An isoleucine at the end of a helix, greasy among charged neighbours, marks the site on our target, a bacterial hemerythrin domain-containing protein. The binder is an antibody Fv. Nothing here is measured: every structure and every outcome is a prediction.

The target: MKRHPALVPLSREHHNGLVIAQRLILGRSTNPRSPWPSAAQGQAKRLLLFFQKELQPHFNFEEIELFPRLLEWSTAGAVPWQPLLETLRDDHRVMRRMIDELSIGRDEGMSIQLRSFGEQLRAHIHVEERELFERMQKECSDEQLAEVMQLVSVYADTTGSSCSLEDD

The starting antibody: VH: QVQLVQSGAEVKKPGSSVKVSCKASGGTFSNYVISWVRQAPGQGLEWMGRITPLLDFTNYAQKFQGRVTITADKSTSTAYMELSSLRSEDTAVYYCARADTSDPGRYYYFAMDVWGQGTAVTVSS VL: DIQMTQSPSSLSASVGDRVTITCRASQSVEDYLSWYQQKPGKAPKLLIYAANKLESGVPSRFSGSGSGTDFTLTITSLQPEDFATYYCQQSNFMGSTFGQGTKVEIK

Predicted complex (target, then binder):
């Protein structure tokens, strides 16, 4: 299904997340024009920068602006939003805890932490693209998607727009 | 007994910069997370930023982004905070403080369990 | 940035009193909350971390409670050495914020 214009900026951020997740899982980049540090400490620093600049603002937008509106817009007889949104909030909480633990800079277990985060992030983004966004496009009205588009536009302006990572 | 010893008091003119040092002893510096906190006369505590020396990773409070630079030299077990474009409002006592990273049950709370003695910085024309 | 609001800004109390100080976060900080004591001319001293865990060497008359957005520091029997200013602090990977402080004065 073609991604609705209201969701395109979020899906572009998901693409960047998938590139980072793959590099964390593999321990390397397969794109020579966009190198990835070989040492775990360098990789950790790159992940922490990405989380600070892109992931945390993305998670906050979803939790503060997007998810509450989906709950308000729920219709009688439709599949409830709450179980999916709770799962996604839980994913965000787990990933924040993983970042907090990584950020203290302890060397032992760092490579395992990096791979685990990559796997968690990849799985999370797949659920958002394949379940959350697909369901929004199927079930939200044109008026509701227009409201989402405005919210995403404000969010994108305040975060200084996306920085695309080159594909692997 | 971990100790943090800061550089001495400074008097600065508006528009200049100040660089405060914070030397650690009695522990393993690469396991520390060092924060900088200031306190203007009669005012509360204000967090400025933090460094994780092992990763050379910094976080800055939004208010100081662009004016503050926090660094660490692992070979001398010393953290530094440099504040540029000084104004009279920057007159304060500047503290460094360590978060203990040795206990898995507490370290990601970033609680500051050891503090330096403070460095008075006065900005006046 | 997360805003931390303490109440009250100041209070007067006598030795032996029970003192309660509250701290409210503008958004959930889970249990990432610490409490500090500061006496005039001195650096702050950590009392409580993880909302309710007492730092080593801190008297058991100090206790912390709460999670999410609402937190409380309690002193169950105020001692002469407890007259000080108290600060809450949230802190995680993204950064940190102190409350504005609560001054506890002798009555």
């Amino acid at each position: 299904m073609k991604r609705h214009p209201a969701l395109v900026p979020l899906s572009r951020e998901h693409h960047n997340g998938l590139v980072i997740a793959q590099r964390l899982i593999l321990g390397r980049s397969t794109n020579p024009r966009s190198p990835w540090p070989s040492a775990a400490q360098g990789q950790a620093k790159r992940l922490l920068l990405f989380f600070q600049k892109e992931l945390q603002p993305h998670f906050n937008f979803e939790e503060i602006e997007l998810f509450p509106r989906l709950l308000e817009w729920s219709t009688a007889g439709a599949v409830p939003w709450q179980p999916l949104l709770e799962t996604l909030r839980d994913d965000h909480r787990v990933m924040r805890r993983m970042i907090d633990e990584l950020s203290i800079g302890r060397d032992e277990g760092m490579s395992i932490q990096l791979r685990s985060f990559g796997e968690q992030l990849r799985a999370h983004i797949h659920v958002e693209e394949r379940e959350l966004f697909e369901r929004m496009q199927k079930e939200c009205s044109d008026e509701q998607l227009a409201e989402v588009m405005q919210l995403v536009s404000v969010y994108a302006d305040t975060t200084g727009s996306s920085c695309s990572l080159e594909d692997d | 007994q971990v100790q943090l010893v800061q550089s001495g008091a400074e008097v600065k003119k508006p528009g200049s910069s100040v660089k405060v040092s914070c030397k650690a002893s009695g522990g393993t510096f690469s396991n520390y997370v060092i924060s900088w906190v200031r306190q203007a006369p009669g005012q509360g505590l204000e967090w400025m930023g933090r460094i994780t020396p092992l990763l050379d990773f910094t976080n800055y409070a939004q208010k100081f982004q662009g004016r503050v630079t926090i660094t660490a030299d692992k070979s001398t077990s010393t953290a530094y905070m440099e504040l540029s474009s000084l104004r009279s409002e920057d007159t304060a006592v500047y503290y460094c403080a360590r978060a203990d990273t040795s206990d898995p049950g507490r370290y990601y709370y970033f609680a500051m369990d050891v503090w330096g003695q403070g460095t008075a910085v006065t900005v006046s024309s | 940035d997360i805003q931390m609001t303490q109440s009250p800004s100041s209070l007067s109390a006598s030795v032996g009193d029970r003192v309660t100080i509250t701290c409210r976060a503008s958004q959930s900080v889970e249990d990432y909350l610490s409490w500090y004591q500061q006496k005039p001319g001195k650096a702050p001293k950590l009392l409580i971390y993880a909302a309710n865990k007492l730092e080593s060497g801190v008297p058991s008359r100090f206790s912390g409670s709460g999670s999410g957005t609402d937190f409380t520091l309690t002193i169950t029997s105020l001692q002469p050495e407890d007259f000080a200013t108290y600060y809450c602090q949230q802190s995680n990977f993204m950064g940190s914020t102190f409350g504005q402080g609560t001054k506890v004065e002798i009555k």

Numbering runs sequentially along each chain. Antibody residues are marked heavy or light, and unmarked ones are the target's. Each round is compared with the parent sequence, the best design so far.

Can we order heavy Y108F with heavy F110I without worrying about losing binding?

Result: No, binding is predicted to drop. Heavy Y108 lies across R97, D100 and E101, whereas phenylalanine keeps only E101. Isoleucine at heavy 110 loses hold of I104. Either loss could be responsible.

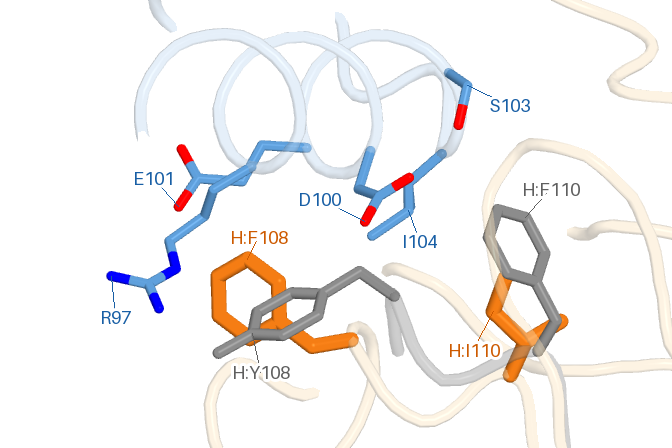
Heavy Y108F and F110I near R97, D100, E101 and I104, with old side chains gray, new ones orange and target residues blue. Each close-up shows one of several predicted models, with close polar atoms joined by dashes; only those that persist from model to model count as bonds in the text.

Is heavy F110H with light Y32L tolerated without loss of affinity?

Result: No, predicted affinity falls. Histidine gives up the contact with I104 and merely grazes D100 and S103. Leucine cannot make light Y32's hydrogen bonds to R97 and D100, so both swaps weaken a contact.

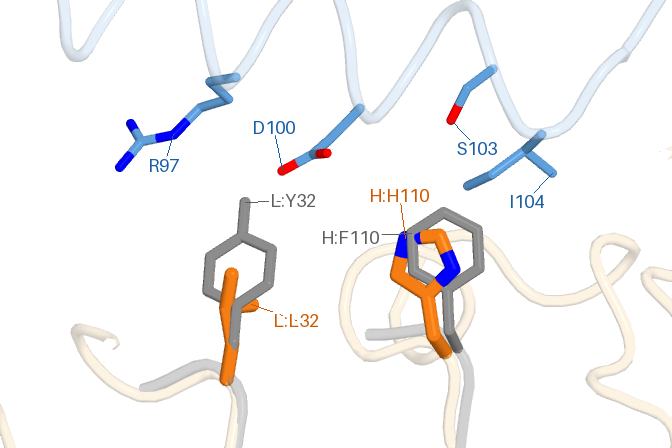
Heavy F110H and light Y32L beside R97, D100, S103 and I104.

Would heavy L55M with heavy Y107M tighten or loosen the grip on the target?

Result: Tighten it, the prediction says. In CDR-H2, heavy M55 keeps leucine's contacts with Q41 and G105 and adds A44 and K45, plausibly because its flexible chain reaches farther. In CDR-H3, heavy 107 moves from I104 and R106 to E101. We cannot divide the credit, and both swaps enter the parent sequence.

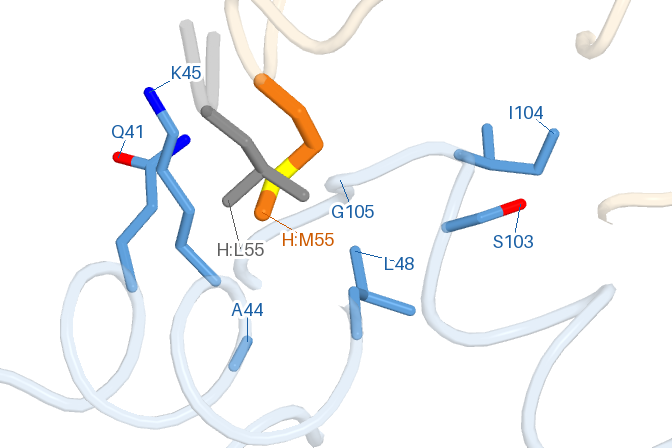
Heavy L55M among Q41, A44, K45 and G105.

Can we order heavy M55L with light E30D and keep our binding?

Result: Yes, binding is expected to hold about steady. Leucine trades A44 and K45 for S103. The shorter acid at light 30 still meets R93 but loses a salt bridge to R96. Unless the effects cancel, neither lost contact seems essential. The parent sequence stays.

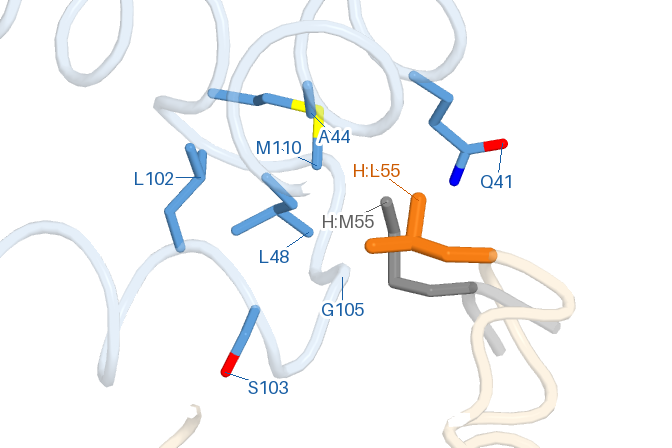
Heavy M55L near Q41, A44, S103 and G105.

Is heavy S102W tolerated without loss of affinity?

Result: Yes, with computed affinity about unchanged. Serine and tryptophan alike only brush R106, suggesting that this position has room to spare. The swap is not kept.

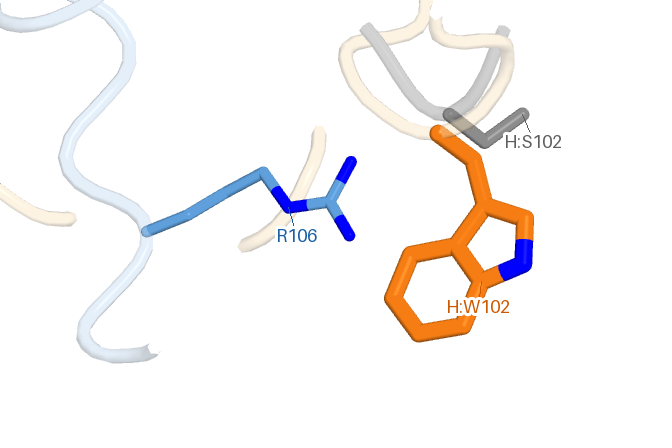
Heavy S102W next to R106.

Would heavy T101I with light Y32W tighten or loosen the grip?

Result: Loosen it, by prediction. Isoleucine retains the I104 contact and adds a backbone hydrogen bond to R106. Tryptophan rests against R96 and D100 but loses tyrosine's hydrogen bonds to R97 and D100. Heavy Y108 also leaves R97, and heavy F110 leaves I104, so the added bulk may unsettle its neighbours.

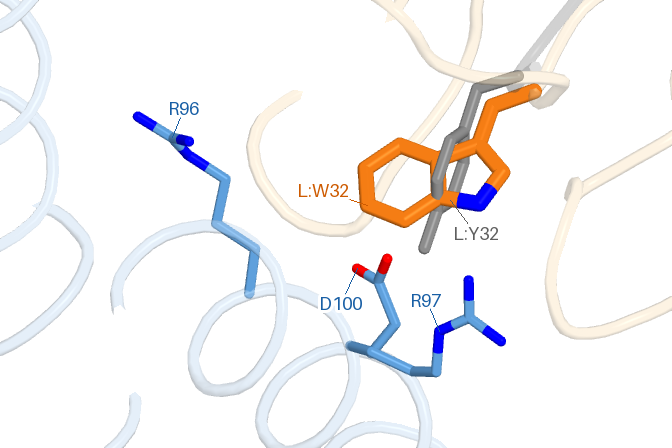
Light Y32W beside R96, R97 and D100.

Can we order heavy S102W with light Y32H without risking binding?

Result: Yes, binding is predicted to improve, and both swaps join the parent sequence. Heavy W102 again just skims R106. Since it made little difference alone, light H32 is the likelier cause. Yet histidine drops tyrosine's hydrogen bonds and only grazes D100, so the contacts do not explain the gain.

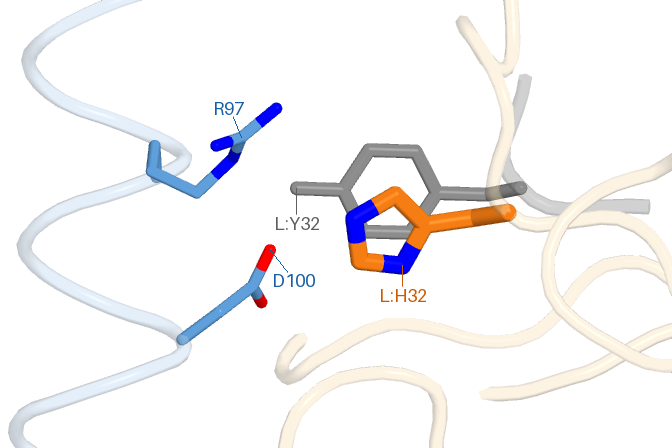
Light Y32H near R97 and D100.

Does affinity survive heavy F57Y with light N92R?

Result: No, modelled affinity declines, and the antibody settles differently on the target. Heavy F57 covers L48, L49 and Q52, while tyrosine leaves L49 for I99 and S103. Light N92 hardly meets D100, whereas arginine forms a salt bridge with E101 but sits close to R97. Repulsion between the arginines may offset that bridge.

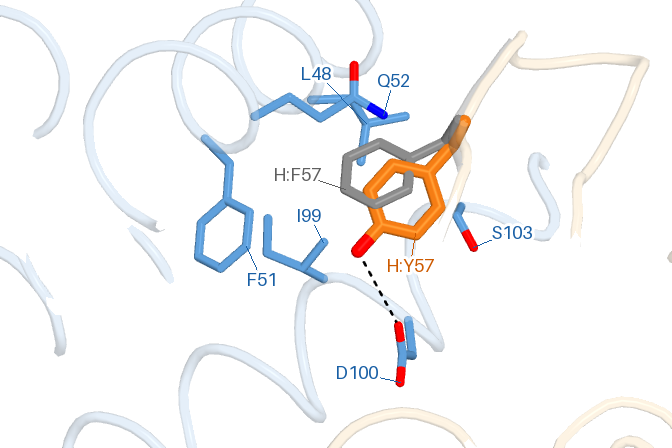
Heavy F57Y near L48, Q52, I99 and S103, with the old binder laid onto the new pose.

Would heavy N59Y tighten or loosen the grip?

Result: Loosen it greatly, according to the prediction. Asparagine lightly touches Q52. Tyrosine brushes L48 and S103 as well but makes no firm contact, and heavy T52 comes away from I104. The ring may be too bulky here, though these small changes hardly explain so large a loss.

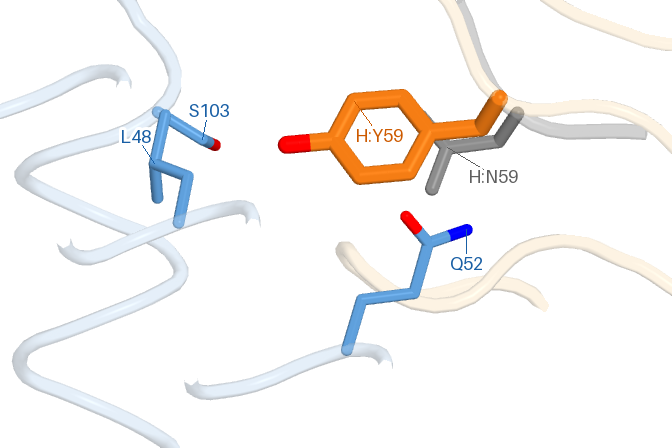
Heavy N59Y beside L48, Q52 and S103.

Can we safely order heavy M55Q with light F93K?

Result: No, predicted binding drops sharply, and the antibody changes position. Light F93, in CDR-L3, nestles among L48, F51, I99, D100 and S103, with its backbone hydrogen-bonded to D100. Lysine abandons this largely greasy patch and ends up against the like-charged R96. Glutamine at heavy 55 keeps only glancing contacts. Both swaps replace a nonpolar side chain with a polar one, and either could be costly.

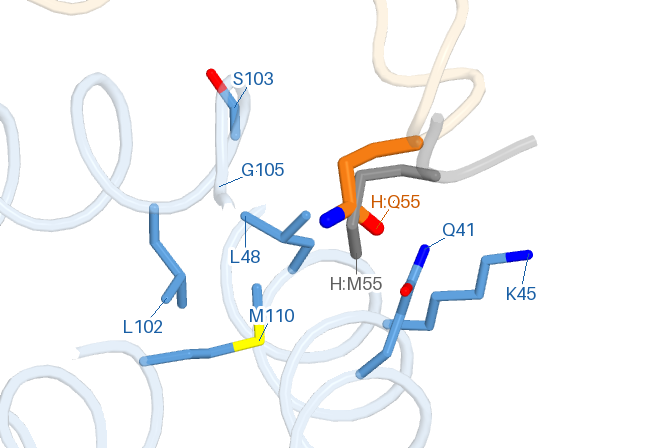
Heavy M55Q near Q41, K45, G105 and M110.

Is heavy Y108N with heavy F110N tolerated without loss of affinity?

Result: No, affinity is expected to fall. In this parent sequence, heavy Y108 lies against R97 and E101, and heavy F110 against D100. Neither asparagine keeps a lasting contact, probably because each is too short to stand in for a ring.

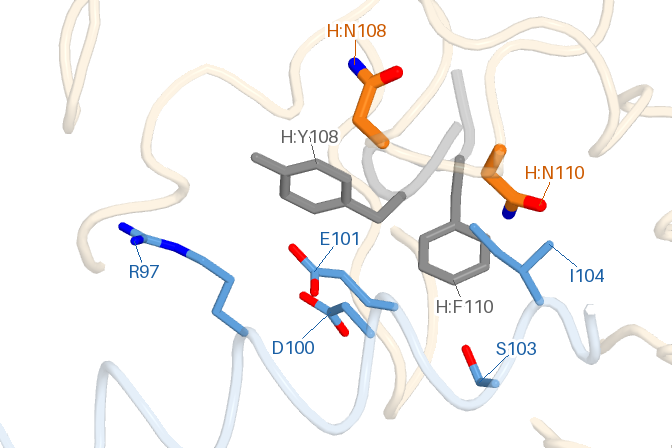
Heavy Y108N and F110N facing R97, D100, E101 and I104.

Would heavy M107N tighten or loosen the grip?

Result: Tighten it, as modelled, and the swap is carried forward. Methionine, by now resting on I104, gives way to an asparagine that rests there too. The gain belongs to this swap alone, but the contacts offer no reason. Perhaps a small polar residue suits the loop's shape or its exposure to water.

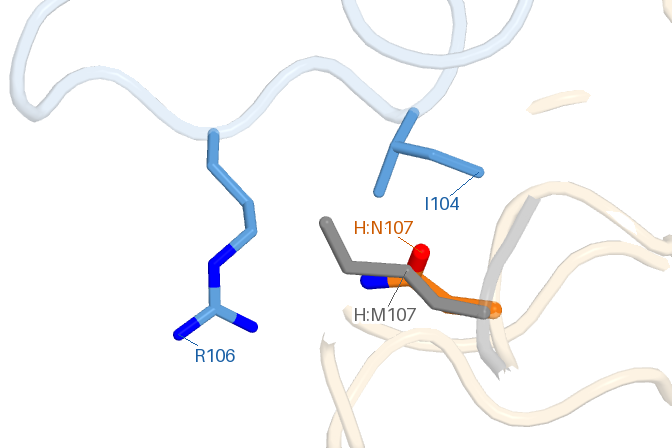
Heavy M107N near I104 and R106.

Can we order heavy L54P with heavy Y108D without worrying about binding?

Result: No, binding is predicted to weaken. Proline stays against G105 but loses the backbone hydrogen bond to Q41, as suits a residue with no amide hydrogen. Aspartate forfeits heavy Y108's hydrogen bond to R97 and its cover over R97, D100 and E101, where the acids may repel it. Heavy Y109 moves onto E101 and I104, apparently without making up the loss.

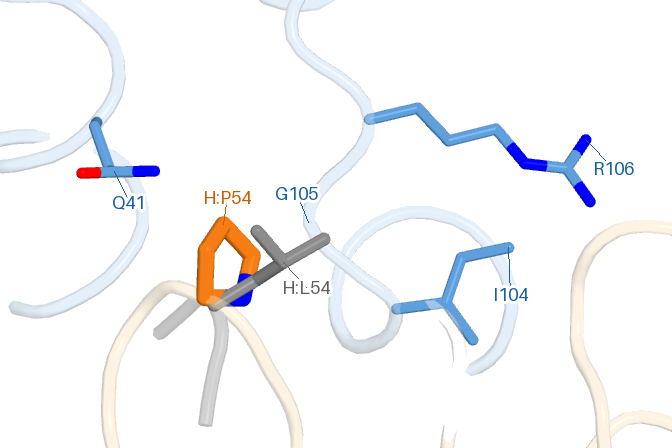
Heavy L54P beside Q41, G105 and R106.

Is heavy M55V with light H32M tolerated?

Result: No, computed affinity falls steeply. Valine keeps Q41 but loses A44, K45 and G105, while methionine at light 32 meets D100 as histidine does. The contacts point toward the short, branched valine, though they cannot clear its partner.

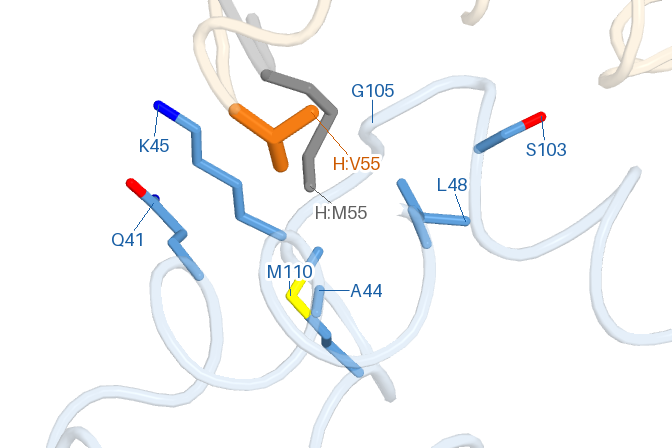
Heavy M55V among Q41, A44, K45 and G105.

Would heavy M55V with heavy N107F tighten or loosen the grip?

Result: Loosen it considerably, the prediction says. Phenylalanine adds E101 to the I104 contact, but valine only skims K45, L48, G105 and M110. As in the previous round, heavy L54 loses its hydrogen bond to Q41 and heavy F57 leaves Q52. Valine is the shared suspect, although it is never tested alone.

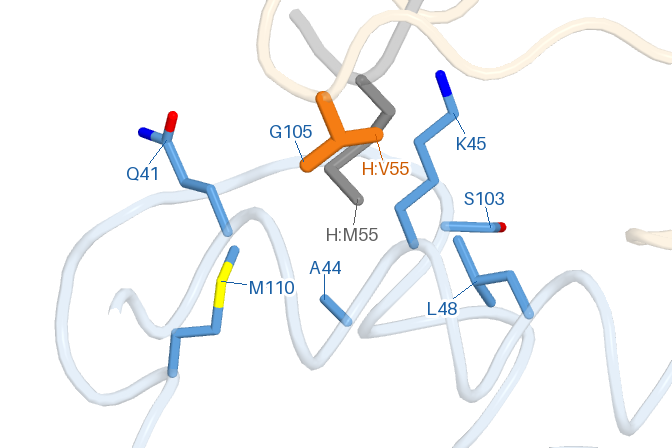
Heavy M55V near K45, L48, G105 and M110.

The best design overall comes from the heavy M107N round. It carries heavy L55M, S102W and Y107N with light Y32H, and is predicted to bind far better than the start, with a confidently modelled interface.

Its sequence: VH: QVQLVQSGAEVKKPGSSVKVSCKASGGTFSNYVISWVRQAPGQGLEWMGRITPLMDFTNYAQKFQGRVTITADKSTSTAYMELSSLRSEDTAVYYCARADTWDPGRNYYFAMDVWGQGTAVTVSS VL: DIQMTQSPSSLSASVGDRVTITCRASQSVEDHLSWYQQKPGKAPKLLIYAANKLESGVPSRFSGSGSGTDFTLTITSLQPEDFATYYCQQSNFMGSTFGQGTKVEIK

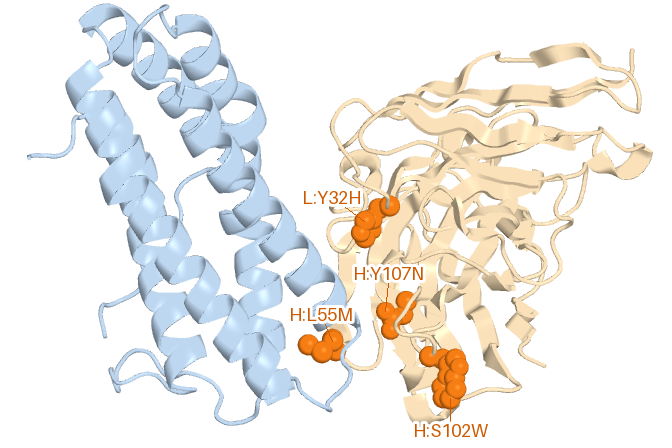
The whole final complex, target pale blue and antibody pale orange, with side chains that differ from the start as orange spheres.

So what does this target want? The predictions favor nonpolar side chains on its helical face: light F93 among L48, F51 and I99, heavy F57 over L48 and L49, and methionine or leucine at heavy 55 between Q41 and G105. They favor aromatic rings at heavy 108 and 110, with tyrosine spanning R97, D100 and E101 and phenylalanine against I104. Asparagine is preferred to methionine at heavy 107, and histidine appears to suit light 32 beside D100, while heavy 102 accepts small or large.

The clearest swap to avoid is heavy N59Y. On the evidence of paired swaps, the predictions also discourage valine or glutamine at heavy 55, proline at heavy 54, small polar residues at heavy 108 and 110, and positive charges at light 92 or 93, near the target's R96 and R97.